Side chain changes in a minibinder against a 4Fe-4S binding domain protein

The target is a 4Fe-4S binding domain protein from Bacillota.

Target sequence: MFKHVKTDPELCIGCKTCMAACVASHTGKALFALKPKSFDFTPRVHVVYTSKVTKAVQCQQCPKPRCMEACPFHCISLGPDSVVIDEDACRGCGKCSRACPFQAINMTKIYHGDTKGRPFRIVAYKCDLCANTETGEPACIPACPTEALSLFDPAVVAAQRAKLKAQKEAAKTQAAYEKALKKGKP

Starting binder sequence: GDGDDDDEREFRREVERLVRRLRRRFDMNDEAAEDAKRFIIFQKEYDIMGFFMFRLARRNGFSSLRELGRAMKRAIQRLLRGEITLEQFENM

Here is the predicted structure of the unmutated complex.
């Protein structure tokens, strides 16, 4: 199971700071990032507004990705640390986006990247855990003003569960020992 | 007008629940909580953060998008803590 970014919807205020941080991390050099005419604004995390919830949504790095199964051009694969879209090979058909149960894949028009000789190109974009950015770390997490975003690391969670289980067993064993001492021995 | 009014009321109720949770996390007073509600509602209705990001970048001449992101986070947290009012936030 891969690491992925989780959103606590009870803390998300819909400010879109995570989207800006995501674009900033992936473009690298842009000053005045809010000039869309000078680059493509291509966030890999999106804020969803409904009458009942405000939530940042991004790819959960599924172990059996429905998006990979849906891609007829085989642009989506399991990388070492995440699900990977070969964006250069993407034909823009949108089947992966429709197959995603989280709606975390956005078919994005790009005007300033490699459009392959067309006025624009449609490319599947999703969270990549910032693997190919300067820091390699999820930029959205430290950017969140309410700390609604966190990294789920299955290895850390497994270690914490093992530690708590060992602590419970030790406490259970100690309590049984102490109970036996009180009943059987002064 | 119609079904949209019911949706708006439910959204405002969800904002009240969100702000109650934020009050505990950020130790908000009543004034900060009211400002937070206004920010959240305005953000949904008008998507105001794009304008604030653009203005912060022009006013401060940030050398990177990462610095802009940090400034945005700090400004929002100060609003939530009641260290600045919504009006002060808007003028940053």
């Amino acid at each position: 199971m891969f690491k992925h970014v989780k959103t606590d919807p009870e803390l998300c205020i819909g400010c879109k700071t995570c989207m800006a941080a995501c674009v900033a991390s992936h473009t690298g050099k842009a000053l005045f990032a809010l000039k869309p005419k000078s680059f493509d604004f291509t966030p890999r995390v999106h804020v969803v507004y409904t009458s009942k919830v405000t939530k940042a949504v991004q790819c959960q790095q599924c172990p059996k990705p429905r998006c990979m199964e849906a891609c007829p051009f085989h642009c989506i694969s399991l990388g070492p640390d995440s699900v990977v879209i070969d964006e250069d090979a993407c034909r823009g058909c949108g089947k992966c986006s429709r197959a995603c149960p989280f709606q975390a894949i956005n078919m994005t028009k790009i005007y300033h990247g490699d459009t392959k000789g067309r006025p624009f190109r449609i490319v599947a974009y999703k969270c990549d855990l910032c693997a190919n950015t300067e820091t390699g770390e999820p930029a959205c997490i430290p950017a969140c003003p309410t700390e609604a975003l966190s990294l789920f690391d299955p290895a850390v969670v497994a270690a914490q569960r093992a530690k708590l289980k060992a602590q419970k067993e030790a406490a259970k064993t100690q309590a049984a020992y102490e109970k036996a001492l009180k009943k059987g021995k002064p | 007008g119609d079904g949209d009014d019911d949706d708006e009321r439910e959204f405002r109720r969800e904002v009240e629940r969100l702000v109650r949770r934020l009050r505990r996390r950020f130790d908000m007073n009543d004034e900060a909580a009211e400002d937070a509600k206004r920010f959240i509602i305005f953000q949904k209705e008008y998507d105001i953060m794009g304008f604030f990001m653009f203005r912060l970048a022009r006013r401060n001449g940030f050398s990177s998008l990462r610095e802009l992101g940090r400034a945005m986070k700090r400004a929002i947290q100060r609003l939530l803590r009641g260290e600045i009012t919504l009006e002060q936030f808007e003028n940053m």

Every structure and binding outcome here is predicted by computation, and none is measured.

The starting binder is our first template. Its L80, in helix 4, only grazes target T146. Does L80->S help or hurt?

Prediction: It hurts badly, and the mutant has no reliable pose. So faint a contact hardly explains the loss; perhaps leucine supports the binder's own fold.

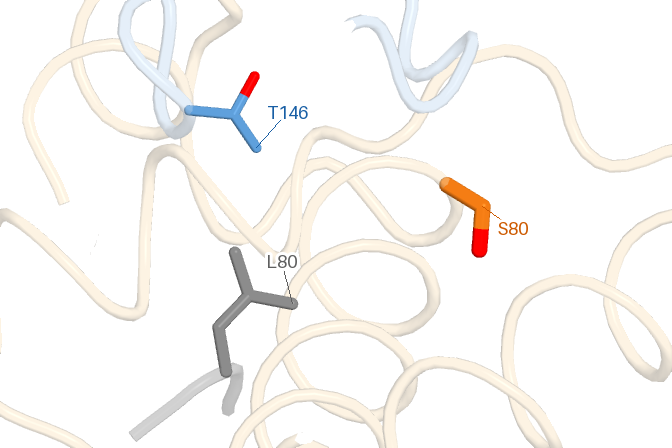
L80->S near target T146, overlaid on the template's pose, with the old side chain gray, the new one orange and target residues blue. Here and below, any dashes link polar atoms that lie close in one sampled model; the text follows the consensus of the predictions, so the two can differ.

Binder D7, in helix 1, rests against target S51. What is D7->E likely to do to binding?

Prediction: Likely diminish it. The binder's placement becomes uncertain although the charge is preserved, and the contacts do not say why.

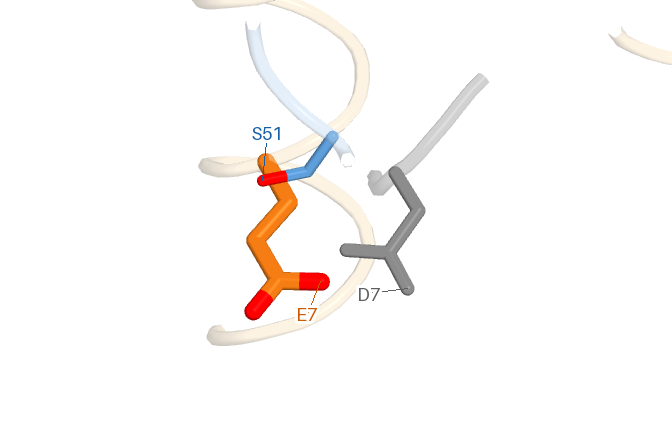
D7->E beside target S51.

Further along helix 1, L18 packs against target L11 and I13. How does L18->G compare with the template?

Prediction: It probably underperforms, and no clear pose emerges. Glycine leaves no side chain to cover these hydrophobic residues and may also loosen the helix.

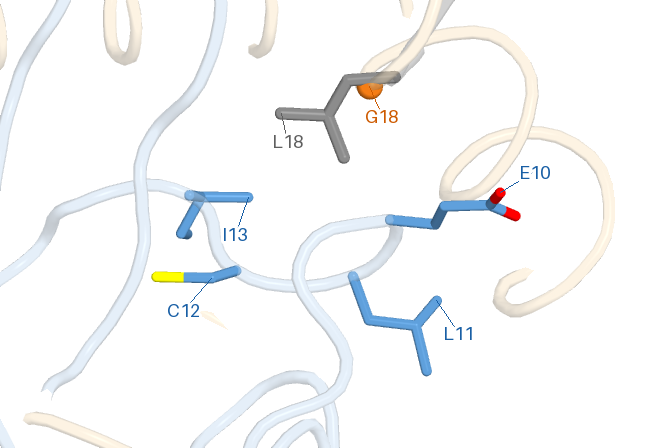
L18->G overlaid on the template's pose, with target E10, L11, C12 and I13.

In helix 1, E14 touches target K52 and L22 touches target T146, while the binder's loop residue D47 forms a salt bridge with target K16. Does E14->R + L22->F + D47->A improve complementarity?

Prediction: No, modelled binding worsens, with no dependable pose. Losing the salt bridge is a plausible cause, but the three effects cannot be separated.

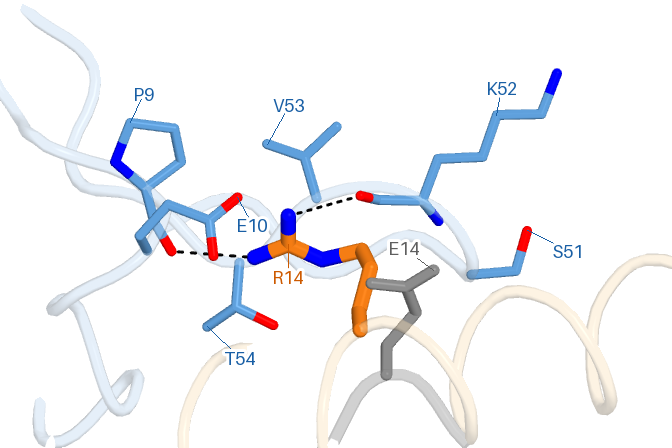
E14->R among target P9, E10 and S51 through T54.

Binder E10, in helix 1, lies against target K52. R25, on the same helix, touches target L11 and pairs with target E147, and binder D47 pairs with target K16. Does E10->D + R25->K + D47->Y help or hurt?

Prediction: It hurts, leaving the pose unresolved. Like the previous mutant, this one removes the acid facing target K16, which suggests, without proving, that the charge matters.

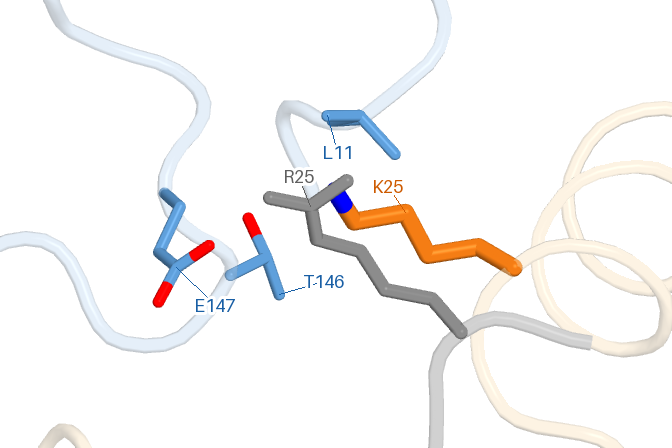
R25->K with target L11, T146 and E147.

In helix 4, L65 sits against target A24 and A30. What should we expect of L65->H?

Prediction: Likely weaker binding. No pose can be trusted, but a polar ring is presumably a poor substitute for leucine against alanine methyl groups.

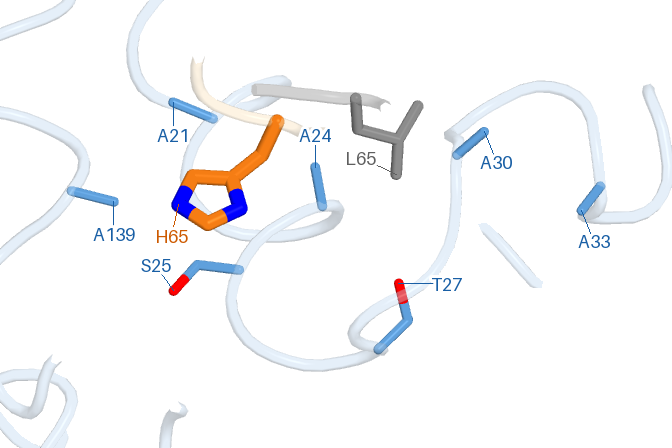
L65->H amid target residues including A21, A24 and A30.

Also in helix 4, K73 hydrogen bonds to the backbone of target P142 and lies along target A143 and P145. How does K73->L fare against the template?

Prediction: It probably falls short, and its placement is unclear. Leucine is good at packing, but its side chain cannot donate that hydrogen bond, which may account for the loss.

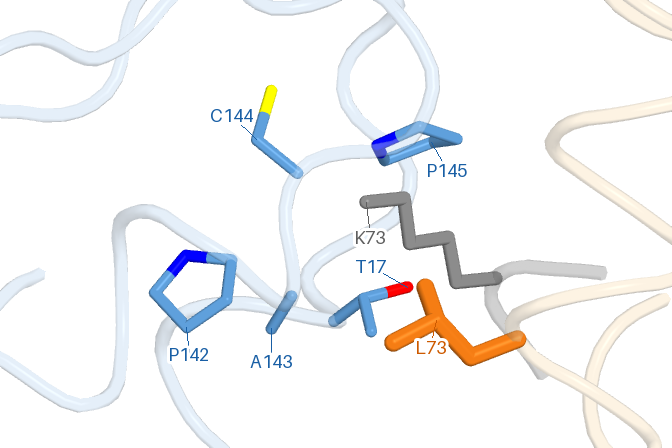
K73->L beside target T17 and P142 through P145.

The template is still the starting binder, whose G69, in helix 4, just brushes target T17. Does G69->V improve the fit?

Prediction: Yes, computed binding improves greatly. Valine packs against target A20 and A21, apparently filling a space over the target helix that glycine leaves empty. This mutant becomes the template.

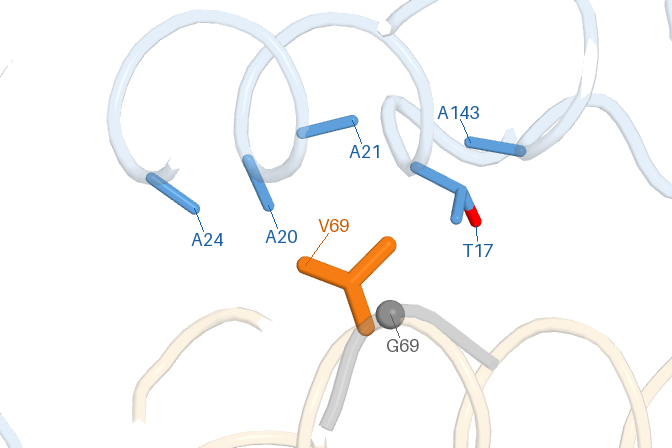
G69->V with target T17, A20, A21, A24 and A143.

Binder L22 touches target T146, and binder R25 meets target L11 and E147. In helix 2, F39 covers target I13 and C15. Does L22->F + R25->H + F39->T help or hurt?

Prediction: It hurts severely, and no convincing pose remains. Threonine offers less hydrophobic surface and histidine is mostly uncharged, so both packing and a salt bridge may suffer, though no single change can be blamed.

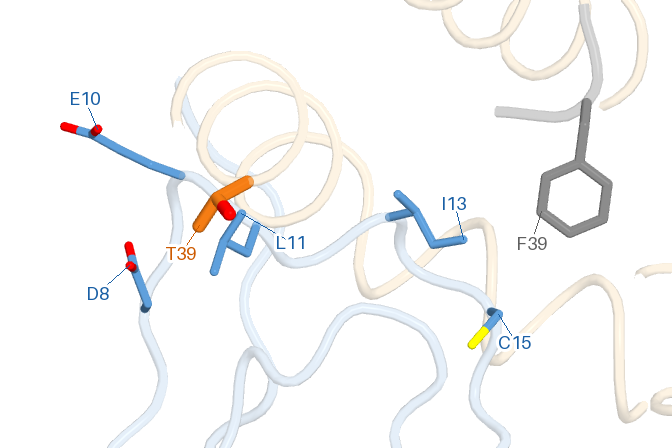
F39->T overlaid on the template's pose, near target residues including I13 and C15.

Now take binder F39 alone, with its contacts to target I13 and C15. What is F39->D likely to do?

Prediction: Likely diminish binding sharply, with no settled pose. The probable reason is that an acid is costly to bury on a nonpolar patch and replaces little of the ring's packing.

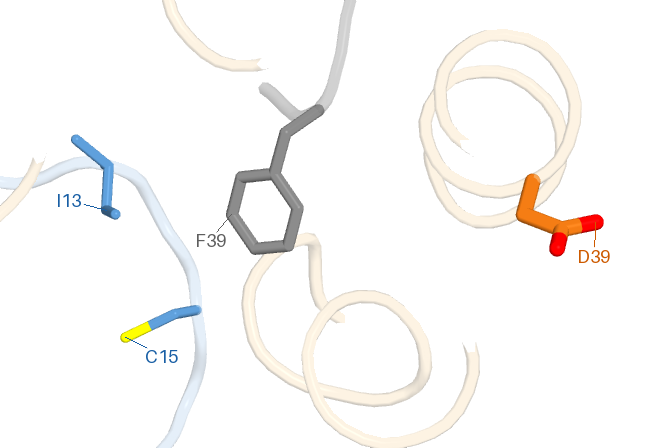
F39->D overlaid on the template's pose, with target I13 and C15.

Return to binder R25, which touches target L11 and forms a salt bridge with target E147. How does R25->K by itself compare with the template?

Prediction: It probably outperforms the template. Lysine keeps the salt bridge and packs against target T146 and E147. Elsewhere, binder K44 gains a hydrogen bond to the backbone of target T50, and binder R21 stops packing against target E10. The slimmer cation may fit this target loop better, which hints that the earlier triple containing it suffers from its other changes, albeit on a different template. K25 joins V69 in the template.

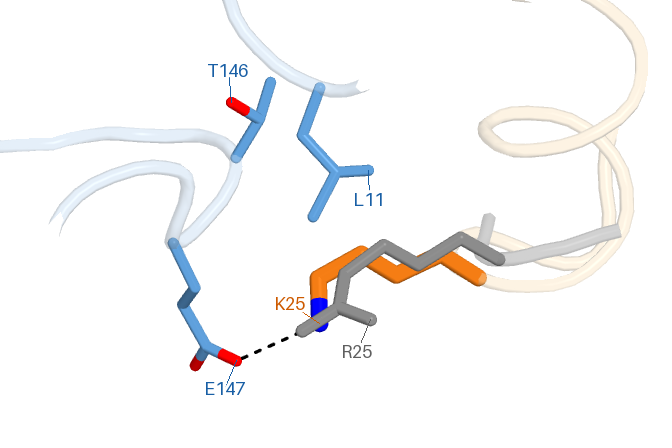
R25->K beside target L11, T146 and E147.

Binder D7 still rests against target S51. Does reversing its charge with D7->R improve complementarity?

Prediction: No, expected binding is about unchanged. Arginine keeps the contact with target S51. Binder K44 shifts its hydrogen bond from target T50 to T54, while binder Q43 and D47 gain packing against target C15 and K16, respectively. An uncharged serine may accept either charge nearby, though that leaves the glutamate result unexplained. The template keeps D7.

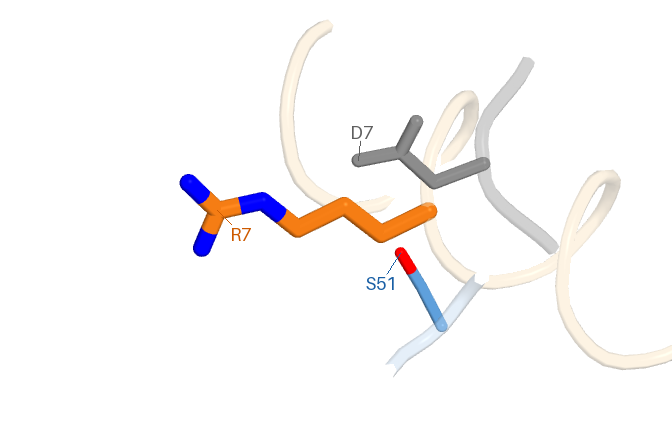
D7->R beside target S51.

In helix 2, K44 touches target Y49 and bonds to the backbone of target T50. Binder L65 now meets target V23, A24 and L31, and binder V69 covers target A20 and A21. Does K44->R + L65->P + V69->A help or hurt?

Prediction: It hurts a great deal. R44 scarcely reaches target Y49, P65 lies against target A24, K29 and A30, and A69 retains only target A21. Binder R21 and M72 pick up packing against target E10 and A20, respectively. Smaller hydrophobic side chains, a proline within helix 4 and the lost hydrogen bond could all contribute.

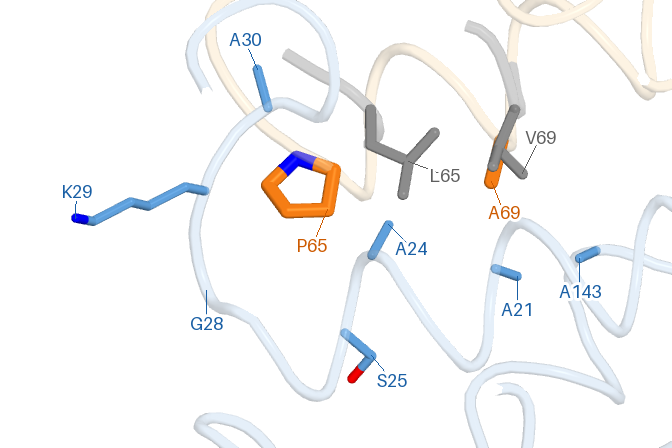
L65->P + V69->A with target residues including A21, A24, K29 and A30.

In helix 1, E14 touches target K52, and L18 contacts target E10, L11 and I13. In helix 4, R66 forms a salt bridge with target E134. What is E14->R + L18->V + R66->S likely to do to binding?

Prediction: Likely enhance it. R14 lies along target V53 and T54, V18 keeps only target E10, and S66 gives up the salt bridge and skims target A24. Binder R17 gains a salt bridge with target E10 and binder M72 reaches target A20, while binder K44 loses its bond to target T50. A more positive helix 1 may suit the nearby target acids, but the credit belongs to the set, especially as E14->R also appears in an earlier losing triple. All three changes enter the template.

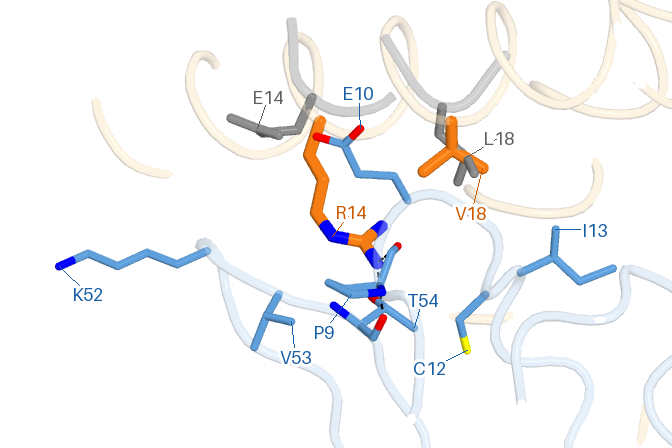
E14->R + L18->V with target residues including E10, I13, K52, V53 and T54.

Binder F62 sits in a loop and makes no lasting contact with the target. How does F62->D compare with the template?

Prediction: It probably matches it. Aspartate also finds no stable partner, which may be why so different a side chain matters so little. The template keeps F62.

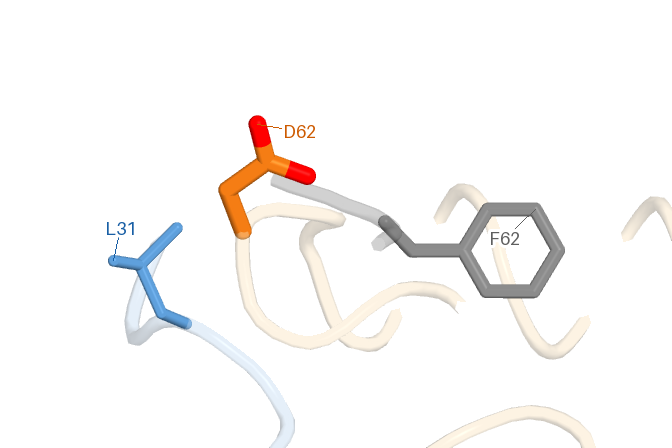
F62->D with target L31, the template overlaid on the mutant's pose.

The best design overall carries E14->R + L18->V + R25->K + R66->S + G69->V. Its interface is modelled with confidence, and it is predicted to bind far better than the start.

Final binder sequence: GDGDDDDEREFRRRVERVVRRLRRKFDMNDEAAEDAKRFIIFQKEYDIMGFFMFRLARRNGFSSLSELVRAMKRAIQRLLRGEITLEQFENM

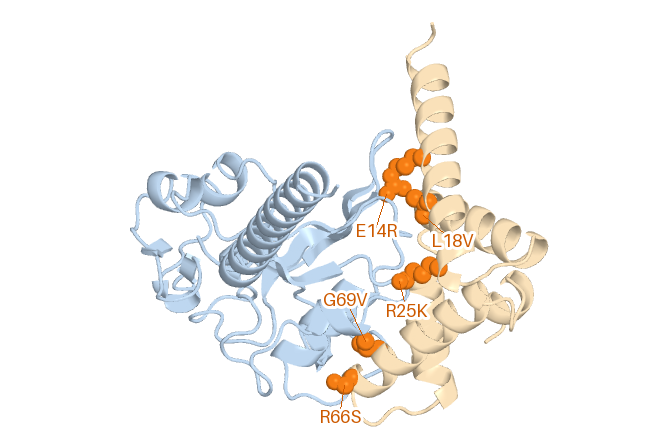
The whole final complex, with the target pale blue, the binder pale orange and side chains that differ from the start as orange spheres.

So what does this target want from a binder? The predictions favor hydrophobic cover for its alanine-rich helix: valine at binder position 69 over target A20 and A21, the clearest single gain, and leucine at 65 against target V23 and A24. They also favor a large nonpolar residue, here binder F39, over target I13 and C15.

Around that core, they favor binder K25 opposite target E147, binder K73 bonding to the backbone of target P142 and, less certainly, an acid at binder position 47 opposite target K16. Binder R14, V18 and S66 are favored as a group. Binder Q43 and Q77 add modelled hydrogen bonds to the target backbone, but their importance is untested.

The predictions argue against polar replacements at binder positions 39 and 65, glycine at 18, leucine at 73, glutamate at 7 and probably proline within helix 4. They also favor keeping binder L80, however little of the target it touches.